Scientist: The target is a DUF2750 domain-containing protein from Planococcaceae, and the binder is a 93-residue minibinder.

Target sequence: MREKEAVRMKKELHELTRLPADTRYEVFLHTVVESKQVWGLFQEGWATAEDSKGAQRIFFWPSEEFAQQQATKEWPGFTPKPIALDEFMEAWLPGLEKDEIQISVFSTAKDEILVEAETLLEDLEDLESEA

Starting design: QYGMSKERFESMLRAMRKIRKALKKAYEEGKIIDIFEILEEFFKEAFGGITIIINPDDFDDIEELAEYLEEFEKSFEEKLEFYEEYFKKREEQ

Computed backbone of the complex, before any changes:
């Protein structure tokens, strides 16, 4: 890849992560429905975090490229790992809801988008019904 | 996406503009306000179903925070314009 093209691609990825959180949520939904995949970060376990009150959250990104960008910055040693969308919706989201684990969608250094697993499932189902 | 009304987009835009003006005014007057708590509470009200958690440590100054809010305002303006064009097309059918 020529230097000019590499700089342009890096700028385009950077611009997408600067989108406001509500737009990034919409981008996540559309991207995963189109690709049929959801991307987490994995190193002997999935990338998760716990708040000061003990509540857990798990992290997902809309594509391998965005997950890799966050691995480099926030999750050293983790690598992107896909989950098929049908498995995500049928098994993961119900399990996360039962365990009271929230989902951080398309997080960046400046902010996170937290959503309940049931809400995310409903939004994905609604979007698939429009396809 | 299609479940959010025009009125909700308009309400969110008005609220975001008010917050951005309050931020700039507090900065110009040299007053210190816990603006991040105000923003998170606003987002909780504005975005039913999702919660936006802001990381204060990743903002270098108040101008960077103002730019962050401006991106939300732009996004809402674009959504409102899209929504208005959508209704215009339906009337022309």
């Amino acid at each position: 890849m020529r230097e000019k093209e590499a700089v342009r691609m890096k700028k385009e990825l950077h611009e997408l992560t600067r989108l406001p959180a509500d737009t990034r949520y919409e981008v996540f939904l559309h991207t995963v429905v189109e690709s049929k995949q959801v991307w987490g970060l994995f190193q002997e376990g999935w990338a998760t975090a716990e708040d000061s009150k003990g509540a857990q959250r798990i992290f997902f990104w809309p594509s391998e490229e965005f997950a890799q960008q966050q691995a480099t910055k926030e999750w050293p040693g983790f690598t992107p790992k896909p989950i098929a969308l049908d498995e995500f919706m049928e098994a993961w989201l119900p399990g996360l809801e039962k365990d009271e684990i929230q989902i951080s969608v398309f997080s960046t250094a400046k902010d996170e988008i937290l959503v309940e697993a049931e809400t995310l499932l409903e939004d994905l189902e609604d979007l698939e019904s429009e396809a | 996406q299609y479940g959010m009304s025009k009125e909700r987009f308009e309400s969110m835009l008005r609220a975001m503009r008010k917050i951005r003006k309050a931020l700039k005014k507090a900065y110009e007057e040299g007053k210190i306000i816990d603006i991040f708590e105000i923003l998170e509470e606003f987002f909780k009200e504005a975005f039913g179903g999702i919660t936006i958690i802001i990381n204060p440590d990743d903002f270098d100054d108040i101008e960077e925070l103002a730019e962050y809010l401006e991106e939300f305002e732009k996004s809402f303006e674009e959504k409102l314009e899209f929504y208005e064009e959508y209704f215009k097309k339906r009337e022309e059918q």

How does the binder sit?

Colleague: Every structure and binding outcome here is a computed prediction, not a measurement. The binder's strand pairs with a target strand, joining binder Thr51 and Ile53 to target Leu114 and Glu112 through backbone hydrogen bonds. Binder Asp58, Phe59, Glu64 and Tyr68 surround target Lys110, while the binder's third helix lies against target Pro20 through Thr23.

Scientist: The opening round makes the binder mutations Gln1Met, Tyr2Phe, Ser75Arg and Phe76Val. Gln1 has no steady contact. On the target, Tyr2 touches Glu130, Ser75 touches Pro20 and hydrogen-bonds to Thr23, and Phe76 grazes Asp22. Do they raise binding?

Colleague: They don't; predicted binding falls, and no reliable placement emerges. Arginine may be too bulky beside Pro20, but no mutation is isolated. The start remains our working design.

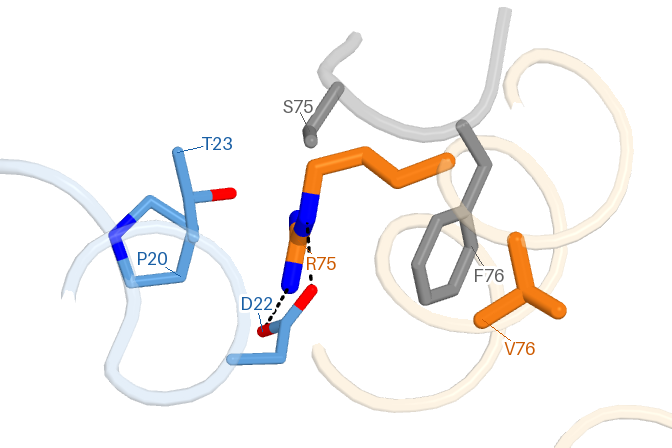
Ser75Arg and Phe76Val near target Pro20, Asp22 and Thr23, with old side chains gray, new ones orange and target residues blue. Each close-up shows one of several predicted models, with close polar atoms joined by dashes; the text counts only contacts that most of the models share.

Scientist: Take Gln1Glu, Glu64Arg, Tyr68Phe and Lys79Arg. Glu64 and Lys79 form salt bridges with target Lys110 and Asp22, respectively, and Tyr68 hydrogen-bonds to target Asp111. How do you rate them?

Colleague: Very harmful, most likely, with no trustworthy pose. Arg64 would put positive charge beside target Lys110, and Phe68 lacks the hydrogen-bonding hydroxyl. Either could contribute.

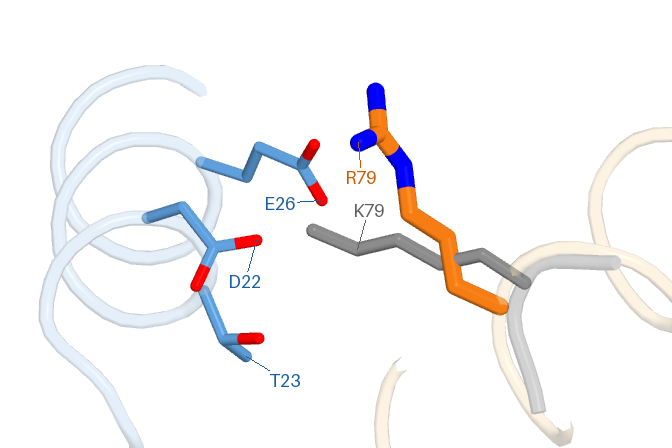
Lys79Arg laid onto the earlier design's pose, beside target Asp22, Thr23 and Glu26.

Scientist: Could Glu64Leu with Tyr68Phe weaken the interaction? Both original residues rest against target Lys110, besides making those polar contacts.

Colleague: Yes, it likely weakens it greatly, leaving the binder's position uncertain. Together they remove a charge and a hydroxyl, which suggests that hydrophobic bulk cannot replace polar partners for target Lys110 and Asp111.

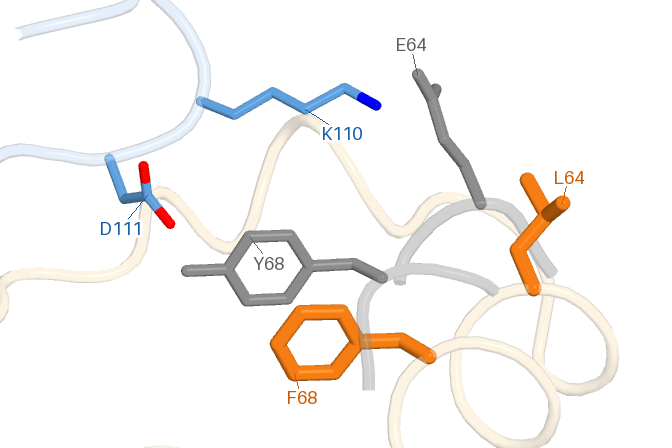
Tyr68Phe and Glu64Leu beside target Lys110 and Asp111.

Scientist: Now Ile50Leu, Ile53Thr, Glu71Ile and Phe72Asn. On the target, Ile50 contacts Tyr25, Ile113 and Val115; Ile53 covers Leu114; Glu71 brushes Arg18 and Pro20; and Phe72 meets Pro20 and Ala21. Is binding raised, lowered or preserved?

Colleague: Lowered sharply, the predictions say, with no dependable pose. Asparagine may be a poor substitute for a ring against nonpolar residues, though the blame could lie elsewhere in the set.

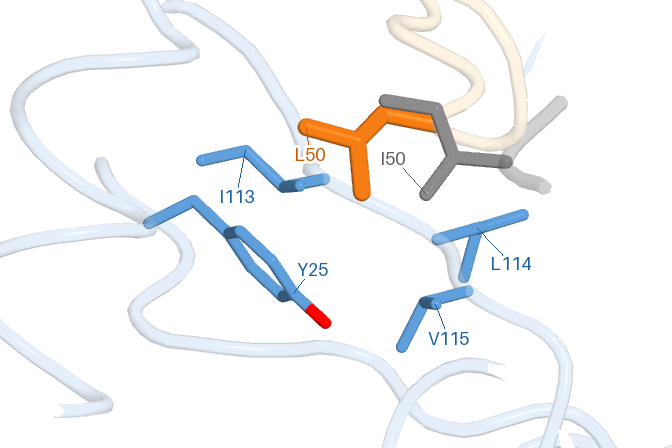
Ile50Leu near target Tyr25, Ile113, Leu114 and Val115.

Scientist: Do Phe47Met, Glu64Asp, Phe72Ile and Lys79Ser raise binding? Phe47 and Lys79 both engage target Asp22, Glu64 pairs with target Lys110, and Phe72 lies on target Pro20 and Ala21.

Colleague: They don't; they're expected to lower it, and the placement is unresolved. Losing two aromatic rings and the charge facing Asp22 may strip too much from around the target helix.

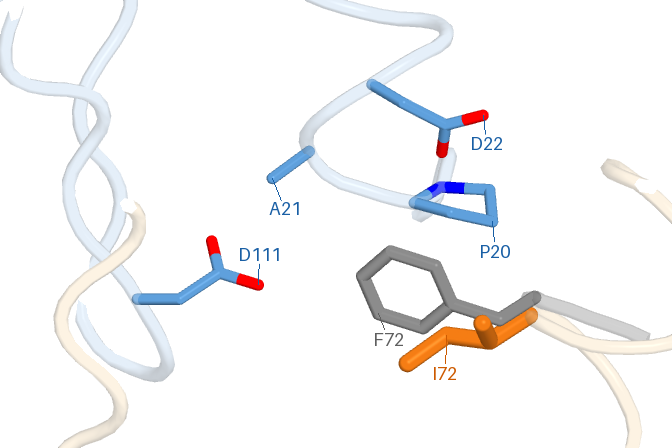
Phe72Ile near target Pro20, Ala21, Asp22 and Asp111.

Scientist: How would you rate Gly49Ala with Ile50Tyr? Gly49 skims target Val115 and Thr119, and Ile50 sits against target Tyr25, Ile113 and Val115.

Colleague: Harmful, most likely, and no pose is convincing. Both add bulk just before the binder's strand, so crowding or lost glycine flexibility could disturb the pairing.

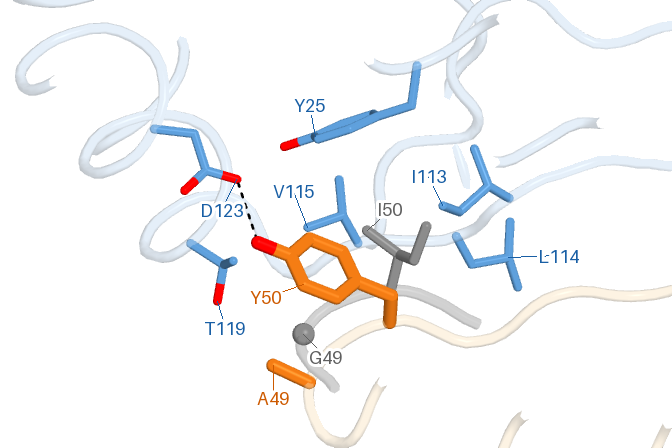
Ile50Tyr and Gly49Ala near target Tyr25, Ile113, Leu114, Val115, Thr119 and Asp123.

Scientist: Ile52 rests on target Ala21 and Asp111. Could Ile52Val alone weaken the interaction?

Colleague: Unlikely; it should strengthen it, so this becomes the working design. Val52 keeps Ala21 and lets go of Asp111. Binder Phe43 gains target Asp22 and binder Lys79 hydrogen-bonds to target Thr23, although binder Phe72 eases off target Pro20. Valine is still hydrophobic and well suited to a strand, and being smaller may let the surfaces settle together.

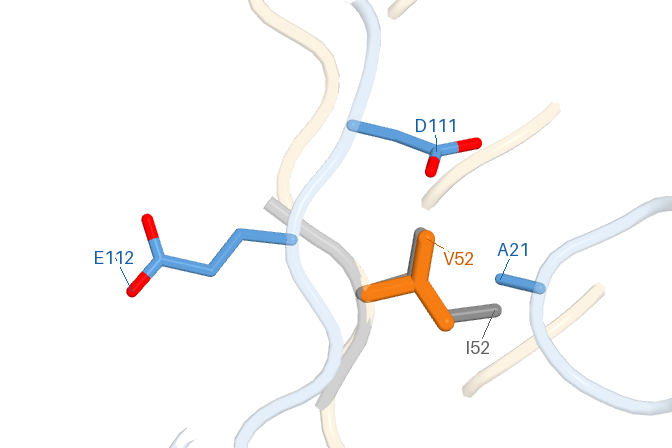
Ile52Val beside target Ala21, Asp111 and Glu112.

Scientist: From there, consider Val52Thr with Asp58Glu. Val52 touches target Ala21. Asp58 lies against target Ala109 and Lys110, with a backbone hydrogen bond to the lysine. Does binding rise, fall or hold?

Colleague: It's predicted to fall steeply. Thr52 touches target Ile113 instead of Ala21. Glu58 keeps its neighbors but loses the hydrogen bond, and binder Tyr68 slips off Lys110. Binder Tyr2 newly reaches target His30. A hydroxyl in a nonpolar spot, a disturbed loop, or both may be responsible.

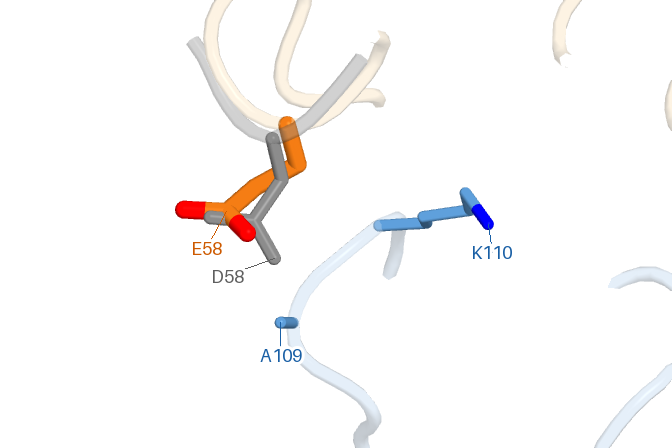
Asp58Glu beside target Ala109 and Lys110.

Scientist: What about Phe43Lys, Asp58Gln, Phe72Val and Lys79His? On the target, Phe43 contacts Asp22, Asp58 meets Ala109 and Lys110, Phe72 grazes Pro20, and Lys79 bonds to Asp22 and Thr23. Do they raise binding?

Colleague: They don't; modelled binding drops a long way, without a credible pose. Histidine is shorter than lysine and mostly uncharged, so it probably cannot keep the salt bridge. Losing the phenylalanines might also destabilize the binder's fold.

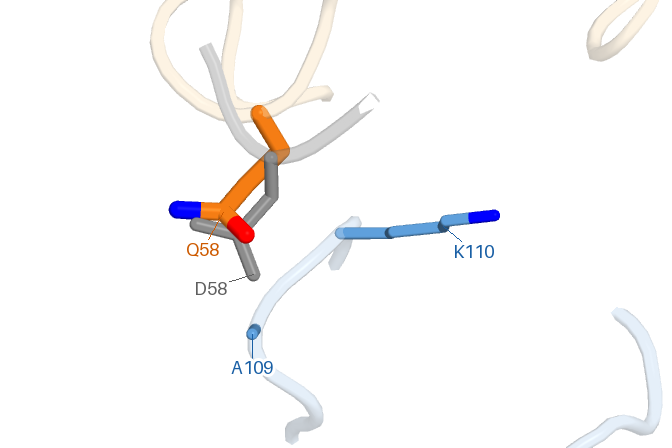
Asp58Gln beside target Ala109 and Lys110.

Scientist: Phe76 has no steady target contact in the working design. Rate Phe76Tyr by itself.

Colleague: Harmful, most likely. Tyr76 only brushes target Asp22, and the contacts don't explain the decline. Perhaps the added hydroxyl is awkward to bury.

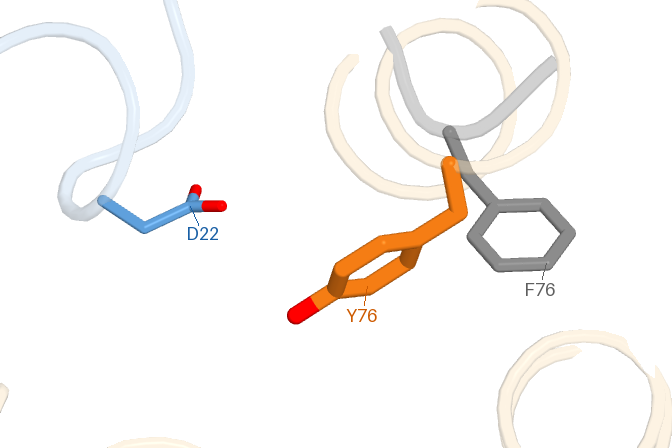
Phe76Tyr beside target Asp22.

Scientist: Next come Ile53Thr, Asp58Gly, Glu64Asp and Ser75Val. On the target, Ile53 pairs with Glu112 and covers Leu114, Asp58 and Glu64 engage Lys110, and Ser75 meets Pro20 and Thr23. Could these weaken the interaction?

Colleague: Unlikely; they should strengthen it, and all four enter the working design. Thr53 and Gly58 keep their backbone hydrogen bonds and Asp64 keeps the salt bridge, though each sheds packing. Val75 gives up Thr23 but stays on Pro20, which binder Phe72 regains. Valine may suit proline's nonpolar ring, but the credit is shared. Ile53Thr and Glu64Asp both appeared in losing sets, so a combination's result need not apply to each member.

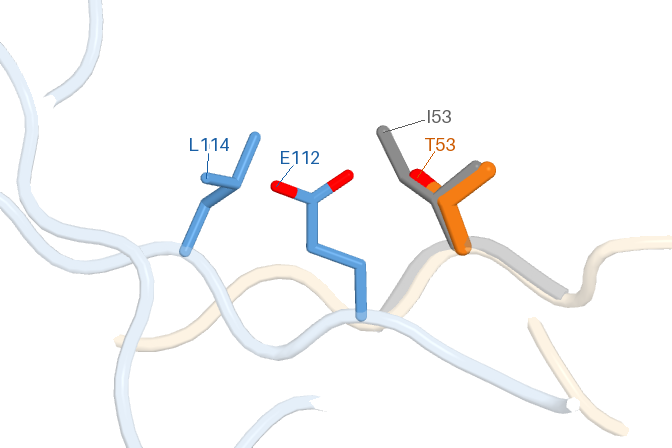
Ile53Thr beside target Glu112 and Leu114.

Scientist: Try Gln1His, Gly49Val, Asp64Asn and Phe72Gln. On the target, Gln1 grazes His30, Gly49 skims Leu114 through Glu116 and Thr119, Asp64 pairs with Lys110, and Phe72 touches Pro20. Is binding raised, lowered or preserved?

Colleague: Lowered substantially in the predictions, with no settled placement. Asparagine removes the charge facing Lys110, valine may crowd the glycine's position, and glutamine replaces a nonpolar ring. Their effects can't be separated.

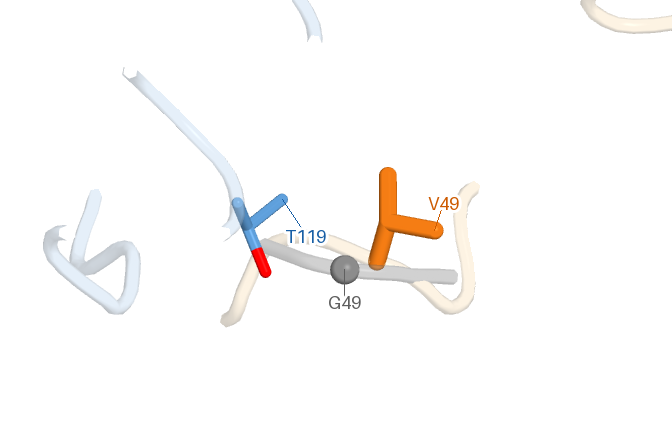
Gly49Val near target Thr119.

Scientist: Phe43 now rests on target Ala21 and Asp22, and Glu71 on target Arg18. Do Phe43Tyr and Glu71Ile raise binding?

Colleague: They do, by prediction, and both join the working design. Tyr43 hydrogen-bonds to Asp22, while Ile71 stays against Arg18. Binder Val52 gains target Ile113, and binder Phe76 gains target Pro20 and Asp22. Meanwhile binder Ile50 leaves target Tyr25 and Val115, and binder Phe72 leaves Pro20. A hydroxyl suits a carboxylate, and isoleucine can lie along arginine's hydrocarbon stem, so either mutation may help.

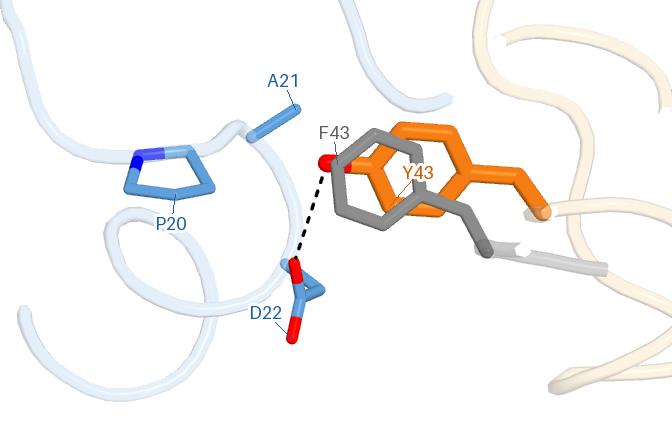
Phe43Tyr beside target Pro20, Ala21 and Asp22.

Scientist: With Phe76 now against target Pro20 and Asp22, how do you rate Phe76Tyr plus Ile54Pro? Ile54 lightly touches target Lys110 and Asp111.

Colleague: Harmful, most likely. Tyr76 adds a hydrogen bond to Asp22, binder Tyr43 adds one to the backbone of target Ala21, and Pro54 keeps its light contacts. However, binder Val52 and Tyr68 lose packing on target Ile113 and Asp111, respectively. Proline may distort the strand, though Tyr76 also fared poorly alone. Extra hydrogen bonds don't guarantee improvement.

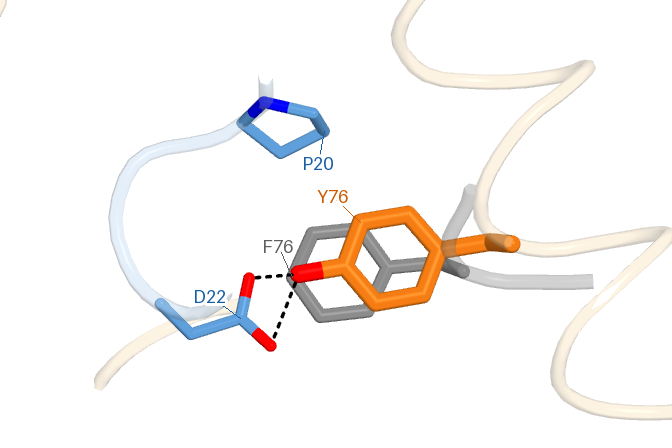
Phe76Tyr beside target Pro20 and Asp22.

Scientist: Could Phe47Lys, Val52Tyr, Asp64Tyr and Phe76Ala weaken the interaction? On the target, both phenylalanines contact Asp22, Phe76 also meets Pro20, Val52 touches Ala21 and Ile113, and Asp64 pairs with Lys110.

Colleague: Yes, they likely weaken it severely, and no reliable pose remains. Tyrosine probably overfills a site where valine outperforms isoleucine, and the set also removes a salt bridge partner and both phenylalanine rings.

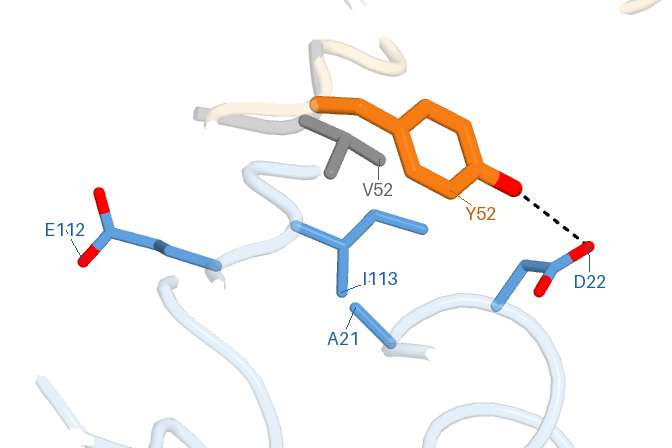
Val52Tyr near target Ala21, Asp22, Glu112 and Ile113.

Scientist: Consider Phe47Tyr, Thr51Arg, Glu67Asp and Lys79Leu. On the target, Phe47 touches Asp22, Thr51 pairs with Leu114, Glu67 forms a salt bridge with Arg18, and Lys79 bonds to Asp22, Thr23 and Glu26. Does binding rise, fall or hold?

Colleague: It's expected to fall heavily. The binder shifts, and although Arg51 keeps the backbone bond, Tyr47 and Leu79 have no steady contacts and Asp67 hardly reaches Arg18. Binder Tyr43, Val52 and Phe76 also lose packing. The missing salt bridges are a plausible cause.

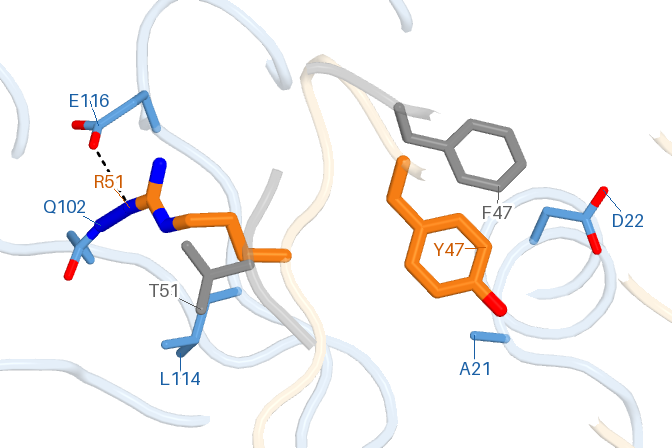
Thr51Arg and Phe47Tyr near target Ala21, Asp22, Gln102, Leu114 and Glu116.

Scientist: Do Thr51Leu and Phe59Met raise binding? Thr51 makes a backbone hydrogen bond with target Leu114, and Phe59 lies against target Lys110.

Colleague: They don't; predicted binding is much lower. Leu51 keeps the bond and adds packing on Leu114, and binder Tyr2 reaches target His30, but Met59 only grazes Lys110. The ring may be needed to support the lysine, or threonine may hold the strand's shape better.

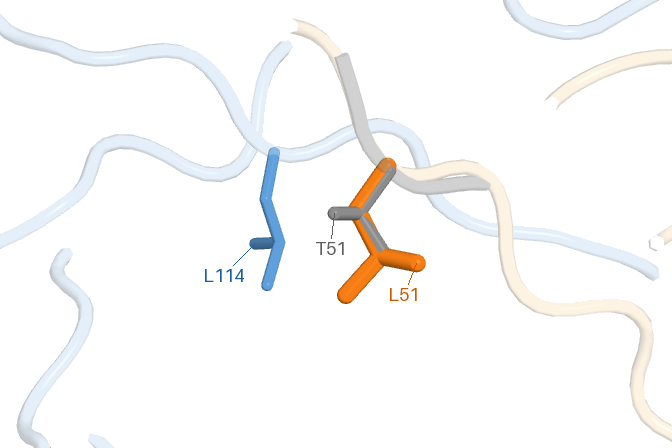
Thr51Leu beside target Leu114.

Scientist: Which design comes out best overall?

Colleague: The working design carrying Phe43Tyr, Ile52Val, Ile53Thr, Asp58Gly, Glu64Asp, Glu71Ile and Ser75Val. Its predicted binding is far better than the start's, and its interface is modelled with confidence.

Final design: QYGMSKERFESMLRAMRKIRKALKKAYEEGKIIDIFEILEEFYKEAFGGITVTINPDGFDDIEDLAEYLEIFEKVFEEKLEFYEEYFKKREEQ

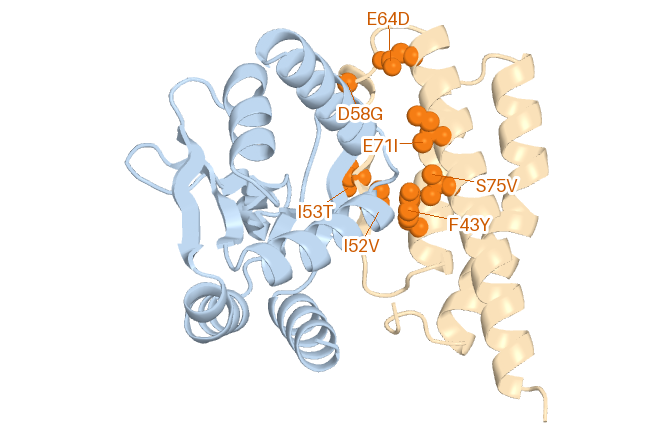
The final complex, with the target pale blue, the binder pale orange and side chains that differ from the start as orange spheres.

Scientist: So what does this target want from a binder?

Colleague: The predictions favor a strand paired with target Glu112 and Leu114, with threonines at binder positions 51 and 53 and a small hydrophobic valine at 52 against target Ala21 and Ile113. Around target Lys110, they favor Asn55's hydrogen bonds, an acid at binder position 64, and the rings of Phe59 and Tyr68, whose hydroxyl reaches target Asp111.

Along the target helix, they favor binder Tyr43 and Phe47 against Asp22, Lys79's positive charge facing Asp22 and Glu26, and Glu67 and Ile71 beside Arg18. Nonpolar binder Val75 and Phe76 cover target Pro20.

They disfavor tyrosine at binder position 76. They also argue against removing the salt bridges, adding bulk at 49, 50 or 52, or replacing Phe72, though those warnings come from combined mutations and are less certain.